Substitutions in a nanobody against a cyanobacterial helix-turn-helix protein

The target was a helix-turn-helix domain protein from Cyanophyceae, possibly one domain of a longer chain. The site spanned helices, strands and loops, and mixed hydrophobic side chains with acidic ones.

Target sequence: MGYVRLKIRELAEQRGWTLKDVANRSGVNYNTVRSYVQRGALNTVDLSAVFKIAQAFEVTLEELVEVVED

Starting nanobody (VHH) sequence: EVQLVESGGGLVQAGGSLRLSCAASGRILYILGMGWFRQAPGKERTFVARIYWLSGRTYYADSVKGRFTISRDNAKNTVYLQMNSLKPEDTAIYYCAALLFAEGEGLARYWGQGTQVTVSS

Modelled complex:
């Protein structure tokens, strides 16, 4: 069937950022950022927060969201 | 509440063509992408094609490459599947799928009820 996740850990590692750095730069609460990194939290993901995180990384939502079909 | 409504299925002879449509409606905030899956009798649902909403980038299962074309109309929240050179093995229920943010529900994947495509020899 496949799954969907946010590539927050990968994008942060590429920039040398901690998750606290992601939270500070995006303005998204640290606990929310941590929650989004965890597997299976799809239905708790808010559009406004995801846009802010994508903006902090300077990527599009398509680049932030990973879709795996197989 | 988000709903996906497929249309365009039917009976066609081998070598023929069909065009499927799927319109998304409801309290949609942002569409990441839409696509198609299919399920033949007694088999698992399998991926057919996907299109990303912003970029328009497309992906196809190997079994349909060169014969099927996915496209979208962003203004109508609609995805299309042009199916050419149809074969009996393409016979299946075709399901529309969408990955989107809906008001009050966050990011989720939605499915249509399916439309039957039957290709006779």
């Amino acid at each position: 069937m496949g799954y969907v996740r946010l590539k927050i850990r990968e994008l942060a590692e590429q920039r040398g950022w901690t998750l606290k750095d992601v939270a500070n730069r995006s303005g998204v609460n640290y606990n929310t950022v941590r929650s989004y990194v965890q597997r299976g939290a799809l239905n708790t993901v808010d559009l406004s927060a995801v846009f802010k995180i994508a903006q902090a990384f300077e990527v599009t939502l398509e680049e932030l969201v990973e879709v795996v079909e197989d | 509440e988000v709903q996906l409504v497929e249309s365009g299925g039917g009976l066609v002879q081998a070598g023929g063509s069909l065009r499927l449509s799927c319109a998304a409606s409801g309290r949609i905030l942002y569409i990441l992408g839409m696509g198609w899956f299919r399920q033949a009798p007694g088999k698992e649902r399998t991926f057919v094609a996907r299109i990303y909403w912003l970029s328009g980038r497309t992906y196809y299962a190997d079994s349909v490459k060169g014969r099927f074309t996915i496209s979208r109309d962003n203004a109508k929240n609609t995805v299309y599947l042009q199916m050419n050179s149809l074969k009996p093995e393409d016979t299946a229920i075709y399901y529309c799928a969408a990955l989107l943010f809906a008001e009050g529900e966050g990011l989720a994947r939605y499915w249509g009820q399916g439309t039957q495509v039957t290709v006779s020899s």

All structures and changes in binding were computed, not measured. Residues were numbered sequentially along each chain, without an antibody numbering scheme. Every substitution was in the binder, and each mutant was compared with the parent sequence, meaning the best design up to that point.

The first mutant had aspartate in place of Tyr30 in CDR1 and tyrosine in place of Leu107 in CDR3. Tyr30 had packed against target Leu47, Phe51 and Leu61, while Leu107 only grazed the target around Val4 and Val45. The pair made predicted binding much weaker. No reliable complex emerged. A charge on that hydrophobic patch was a plausible cause, though the two effects could not be separated.

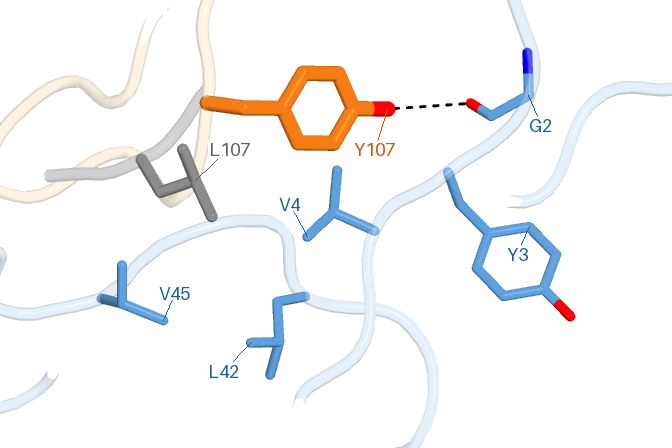
Tyrosine in place of Leu107 near target Val4, Leu42 and Val45, with the old side chain gray, the new one orange and target residues blue. Each close-up shows one of several predicted models, with close polar atoms joined by dashes; the text follows the consensus of the predictions, so the two can differ.

Next came lysine in place of Arg50 in CDR2, which formed a salt bridge with target Glu69, and histidine in place of Phe101 in CDR3, which lay against target Val45, Asp46, Leu47 and Val50. As far as modelled binding went, this was strongly detrimental. The binder's placement became uncertain. Lysine kept the charge, but the smaller, more polar histidine ring may have suited the largely nonpolar surface poorly.

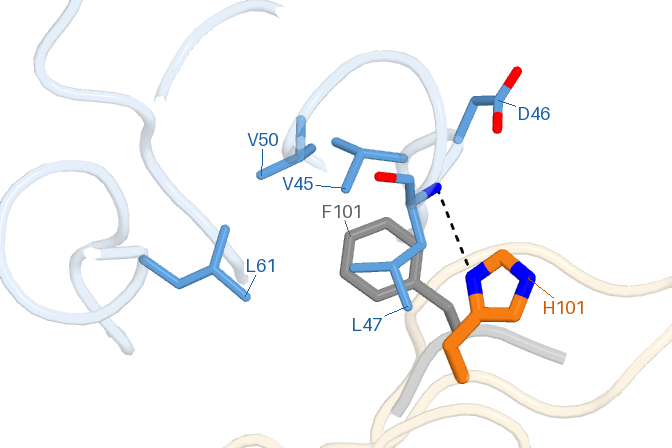
Histidine in place of Phe101, with target Val45, Asp46, Leu47 and Val50.

Another mutant put threonine in place of Ser55 in CDR2, which hydrogen-bonded to target Glu62, and lysine in place of Arg109 in CDR3, a second salt-bridge partner of target Glu69. Predicted affinity fell far below the parent's. No trustworthy pose was found, so keeping a hydroxyl and a positive charge was apparently insufficient.

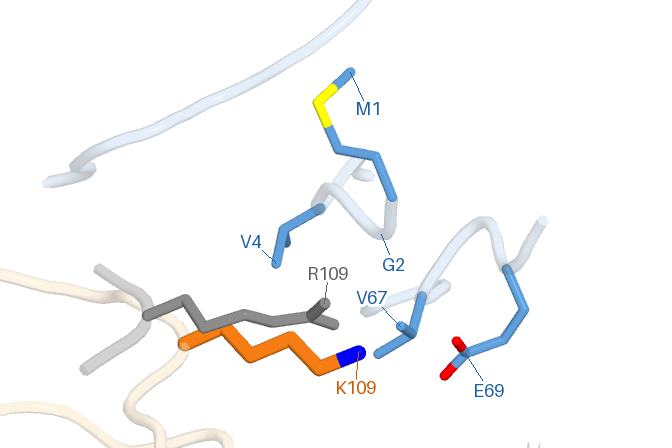
Lysine in place of Arg109, with target Val4, Val67 and Glu69.

Isoleucine in place of Phe101 changed only the residue covering target Val45 to Val50. It made computed binding much weaker. The model gave no dependable arrangement. Since isoleucine is also hydrophobic, the size and flat shape of the phenyl ring probably mattered.

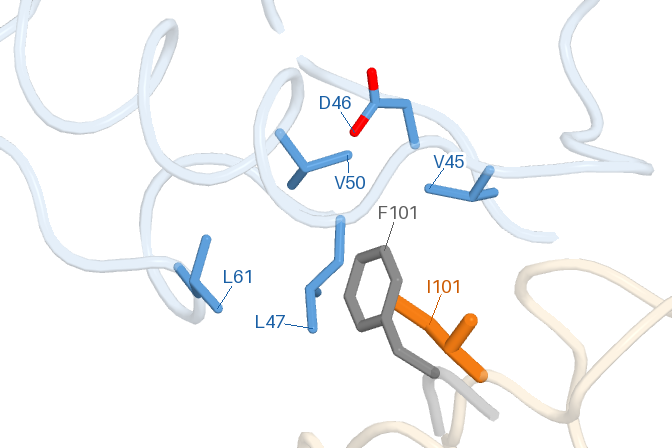
Isoleucine in place of Phe101, with target Val45, Leu47, Val50 and Leu61.

Tyrosine was then tried in place of Leu99, a CDR3 residue resting on target Val4. For predicted binding this was beneficial, and the mutant became the parent sequence. Tyr99 reached target Tyr3, Val67 and Glu69, hydrogen-bonding to the last. Binder Leu107 and Arg109 gained hydrogen bonds to target Asn43 and Tyr3, respectively, although Arg50 lost its salt bridge. In this setting, the longer side chain and its hydroxyl may have seated CDR3 better.

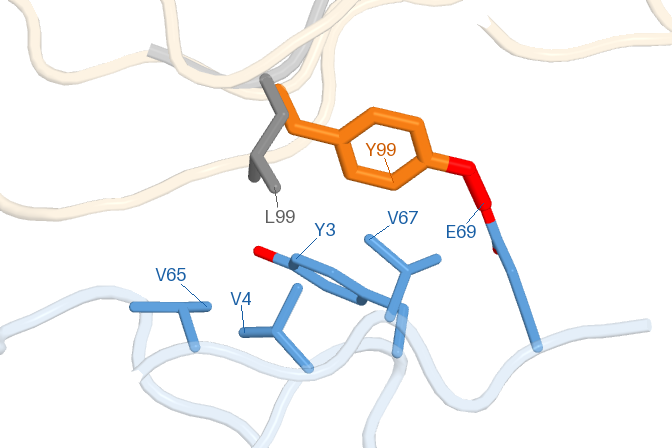
Tyrosine in place of Leu99, with target Tyr3, Val4, Val67 and Glu69.

Asparagine in place of Tyr52 removed a CDR2 ring that touched target Glu62 and Val67. Expected affinity decreased relative to the parent. Asn52 still met Glu62 but no longer reached Val67, suggesting a cost in nonpolar contact.

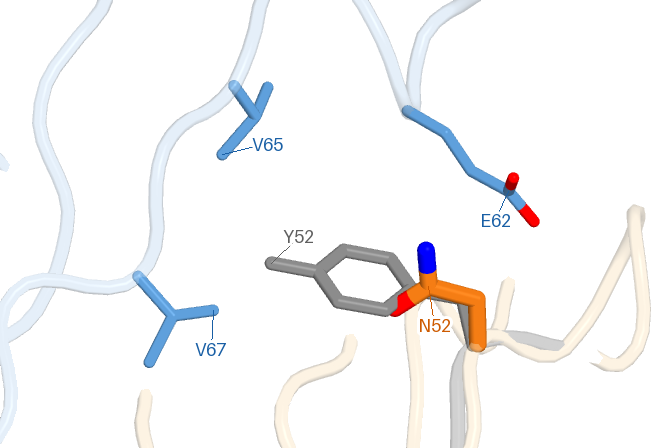
Asparagine in place of Tyr52, with target Glu62, Val65 and Val67.

The next mutant had valine in place of Arg50, now lying against target Val67, and leucine in place of Ala108, which just brushed target Tyr3. These made modelled binding far weaker. With no credible complex to inspect, lost reach at position 50 and crowding at 108 both remained possible.

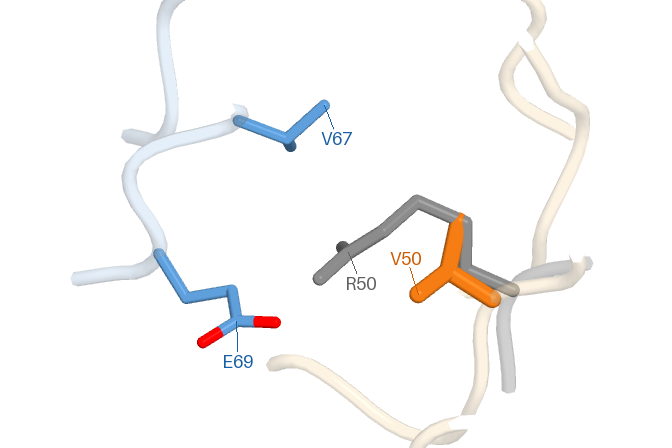
Valine in place of Arg50, with target Val67 and Glu69.

Glycine in place of Tyr52 was combined with leucine in place of Tyr99, removing two rings that touched target Val67, one also meeting Glu62 and the other Tyr3 and Glu69. The predicted effect on binding was severely detrimental. The binder found no convincing position, perhaps because too much packing disappeared at once.

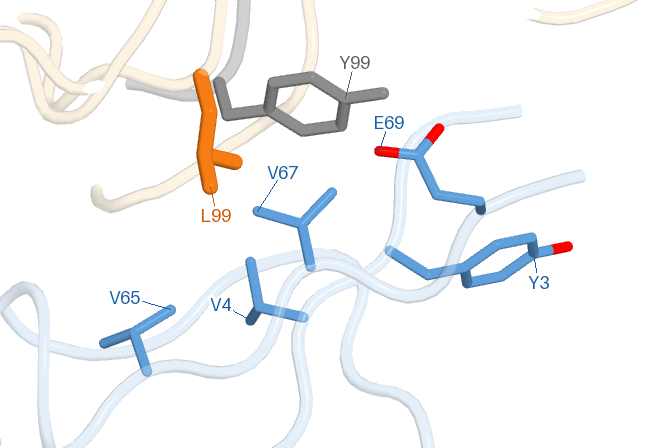
Leucine in place of Tyr99, with target Tyr3, Val4, Val67 and Glu69.

Lysine in place of Arg50, beside target Val67, was paired with threonine in place of Ser55, the hydrogen-bond partner of target Glu62. Computed affinity dropped sharply against the parent. Yet Lys50 formed a salt bridge with Glu69 and Thr55 kept the bonds to Glu62. Binder Tyr99 and Arg109 lost their contacts with target Tyr3, but this hardly explained so large a decline.

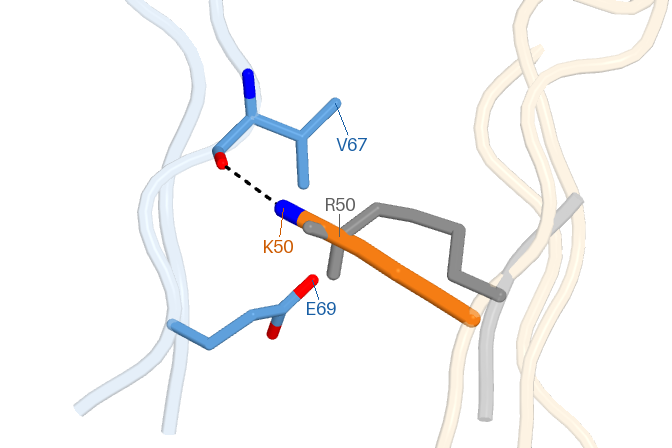
Lysine in place of Arg50, with target Val67 and Glu69.

Glutamine in place of Leu32 altered a CDR1 residue packed against target Glu62 and Val65. It made predicted binding much weaker. No pose could be trusted; an amide was probably a poor replacement for hydrocarbon beside the valine.

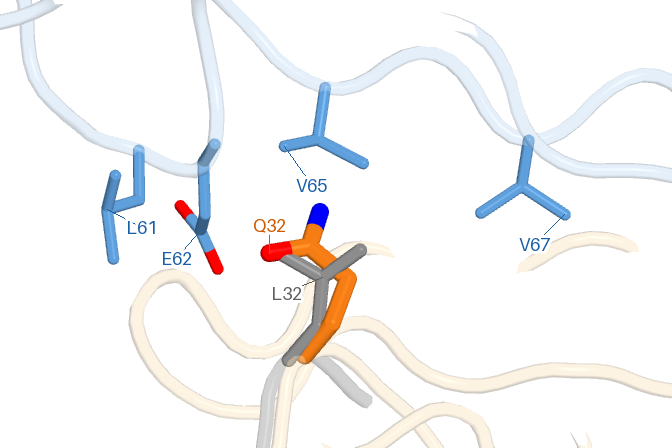
Glutamine in place of Leu32, with target Leu61, Glu62 and Val65.

Then came arginine in place of Tyr52, against target Glu62 and Val67, and isoleucine in place of Leu107, which touched target Val4 and made backbone hydrogen bonds with Asn43 and Val45. For modelled binding this was highly detrimental. Arg52 gained a salt bridge to Glu62 but left Val67, and Ile107 kept some packing but lost both backbone bonds. Isoleucine's branch near the main chain may have disturbed that pairing.

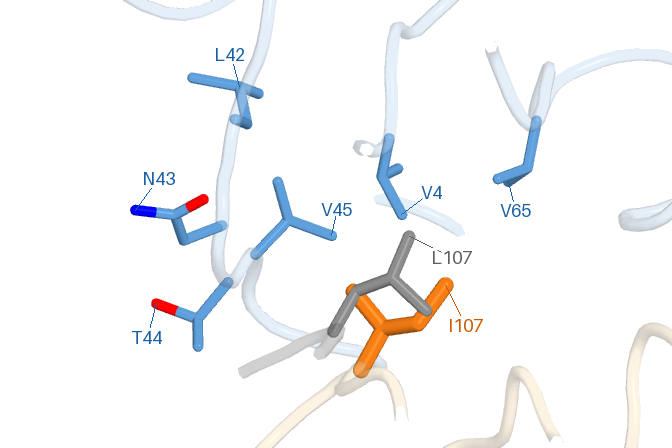
Isoleucine in place of Leu107, with target Val4, Asn43 and Val45.

Serine in place of Leu54 shortened a CDR2 side chain resting on target Thr60. Predicted affinity was lower than the parent's. Ser54 made a backbone hydrogen bond to target Glu62, but the Thr60 contact vanished, as did that between binder Tyr30 and target Leu47. Leucine's packing probably helped hold this edge in place.

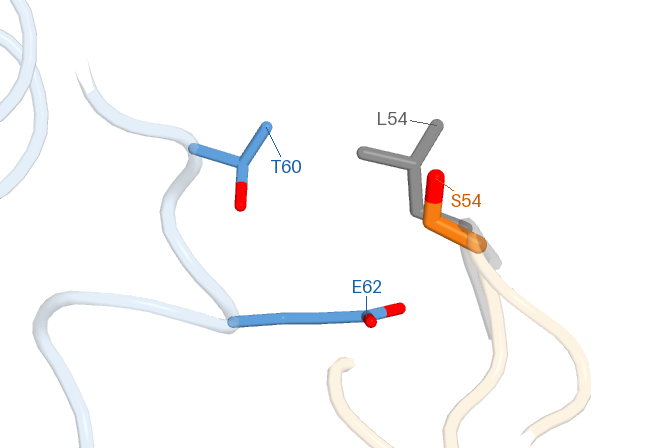
Serine in place of Leu54, with target Thr60 and Glu62.

Glutamine in place of Tyr52, at target Glu62 and Val67, came with aspartate in place of Gly106, whose CDR3 backbone hydrogen-bonded to target Asn43. Together they weakened computed binding. Gln52 touched only Glu62, Asp106 sat close to target Asp46, and CDR1 lost contact with target Leu47 and Phe51. Repulsion between the aspartates and lost packing could each have contributed.

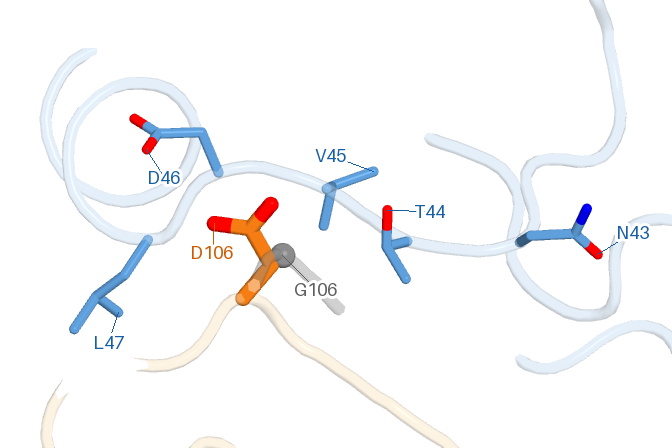
Aspartate in place of Gly106, with target Asn43, Val45 and Asp46.

Asparagine in place of Tyr52 was retried with leucine in place of Tyr99, again removing both rings from target Val67. As far as predicted binding went, this was very detrimental. No reliable complex formed. Asn52 alone had cost less, suggesting that Tyr99 mattered when Tyr52 was absent.

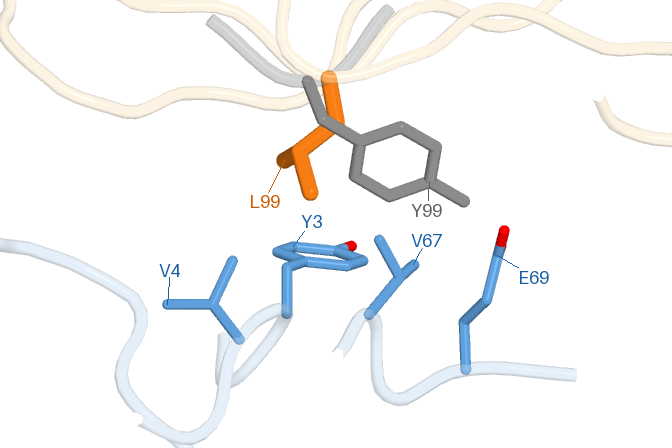
Leucine in place of Tyr99, with target Tyr3, Val4, Val67 and Glu69.

Another mutant had alanine in place of Gly33, which had no lasting target contact, and proline in place of Gly106, backbone-bonded to target Asn43. Modelled affinity increased, and both substitutions entered the parent sequence. Ala33 still made no steady contact, while Pro106 traded the hydrogen bond for packing on Asn43 and Val45. The salt bridge to target Glu69 passed from binder Arg109 to Arg50. Replacing either flexible glycine could have steadied a loop, so neither could be credited alone.

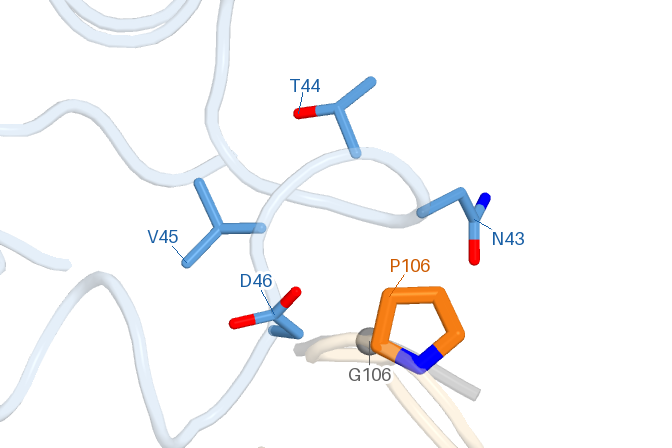
Proline in place of Gly106, with target Asn43, Thr44 and Val45.

Leucine in place of Tyr99 was next combined with glycine in place of Leu100. Tyr99 had been touching target Val4 and Val67 and hydrogen-bonding to Glu69; Leu100 had no persistent contact. The pair made predicted binding stronger and was carried forward. Leu99 touched only Val4, but binder Leu107 shifted from Val4 onto target Ala41 and Val45, and framework Phe37 reached Glu69. Glycine may have let CDR3 settle differently, with the best residue at 99 depending on its surroundings.

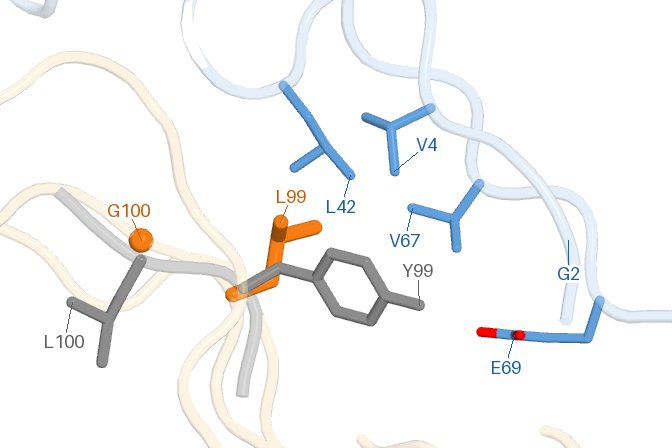
Leucine in place of Tyr99 and glycine in place of Leu100, with target Val4, Leu42, Val67 and Glu69.

Phenylalanine was tried in place of Leu54, which packed on target Thr60 and Glu62 and made a backbone hydrogen bond to the latter. For computed binding it was strongly detrimental. Phe54 kept the bond but neither packing contact, and binder Phe37 left target Glu69. With the serine result, this suggested a need for leucine's particular size and shape.

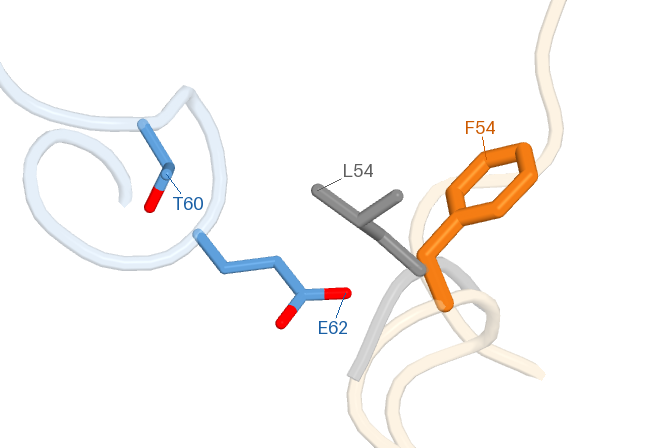
Phenylalanine in place of Leu54, with target Thr60 and Glu62.

The best design overall differed from the start by Ala33, Gly100 and Pro106, with position 99 back at leucine. Its predicted binding was far better than the starting design's, and its interface was modelled with confidence.

Final sequence: EVQLVESGGGLVQAGGSLRLSCAASGRILYILAMGWFRQAPGKERTFVARIYWLSGRTYYADSVKGRFTISRDNAKNTVYLQMNSLKPEDTAIYYCAALGFAEGEPLARYWGQGTQVTVSS

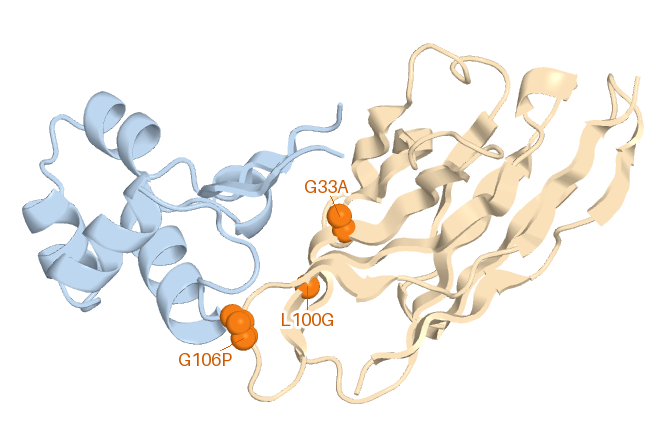
The final complex, with the target pale blue, the binder pale orange and side chains that differ from the start as orange spheres.

Overall, the predictions favored nonpolar cover for the target's Val45, Leu47, Leu61 and Val65, supplied by binder Leu29, Tyr30, Leu32 and an aromatic Phe101. Around target Thr60 and Glu62, they favored leucine at binder position 54 and tyrosine at 52, with Ser55 providing hydrogen bonds. Binder Arg50 and Arg109 paired with target Glu69, and Leu107 joined backbone to backbone with target Asn43 and Val45. Binder Ala33, Pro106 and Gly100 were favored, possibly for loop shape, though each was tested only in a pair; position 99 took leucine or tyrosine according to context. The predictions argued against polar replacements on hydrophobic patches and against changing the shape of Leu54 or Phe101. Less certainly, since these came in double mutants, they disfavored an acid near target Asp46, lysine for either arginine, threonine at binder position 55 and isoleucine at 107.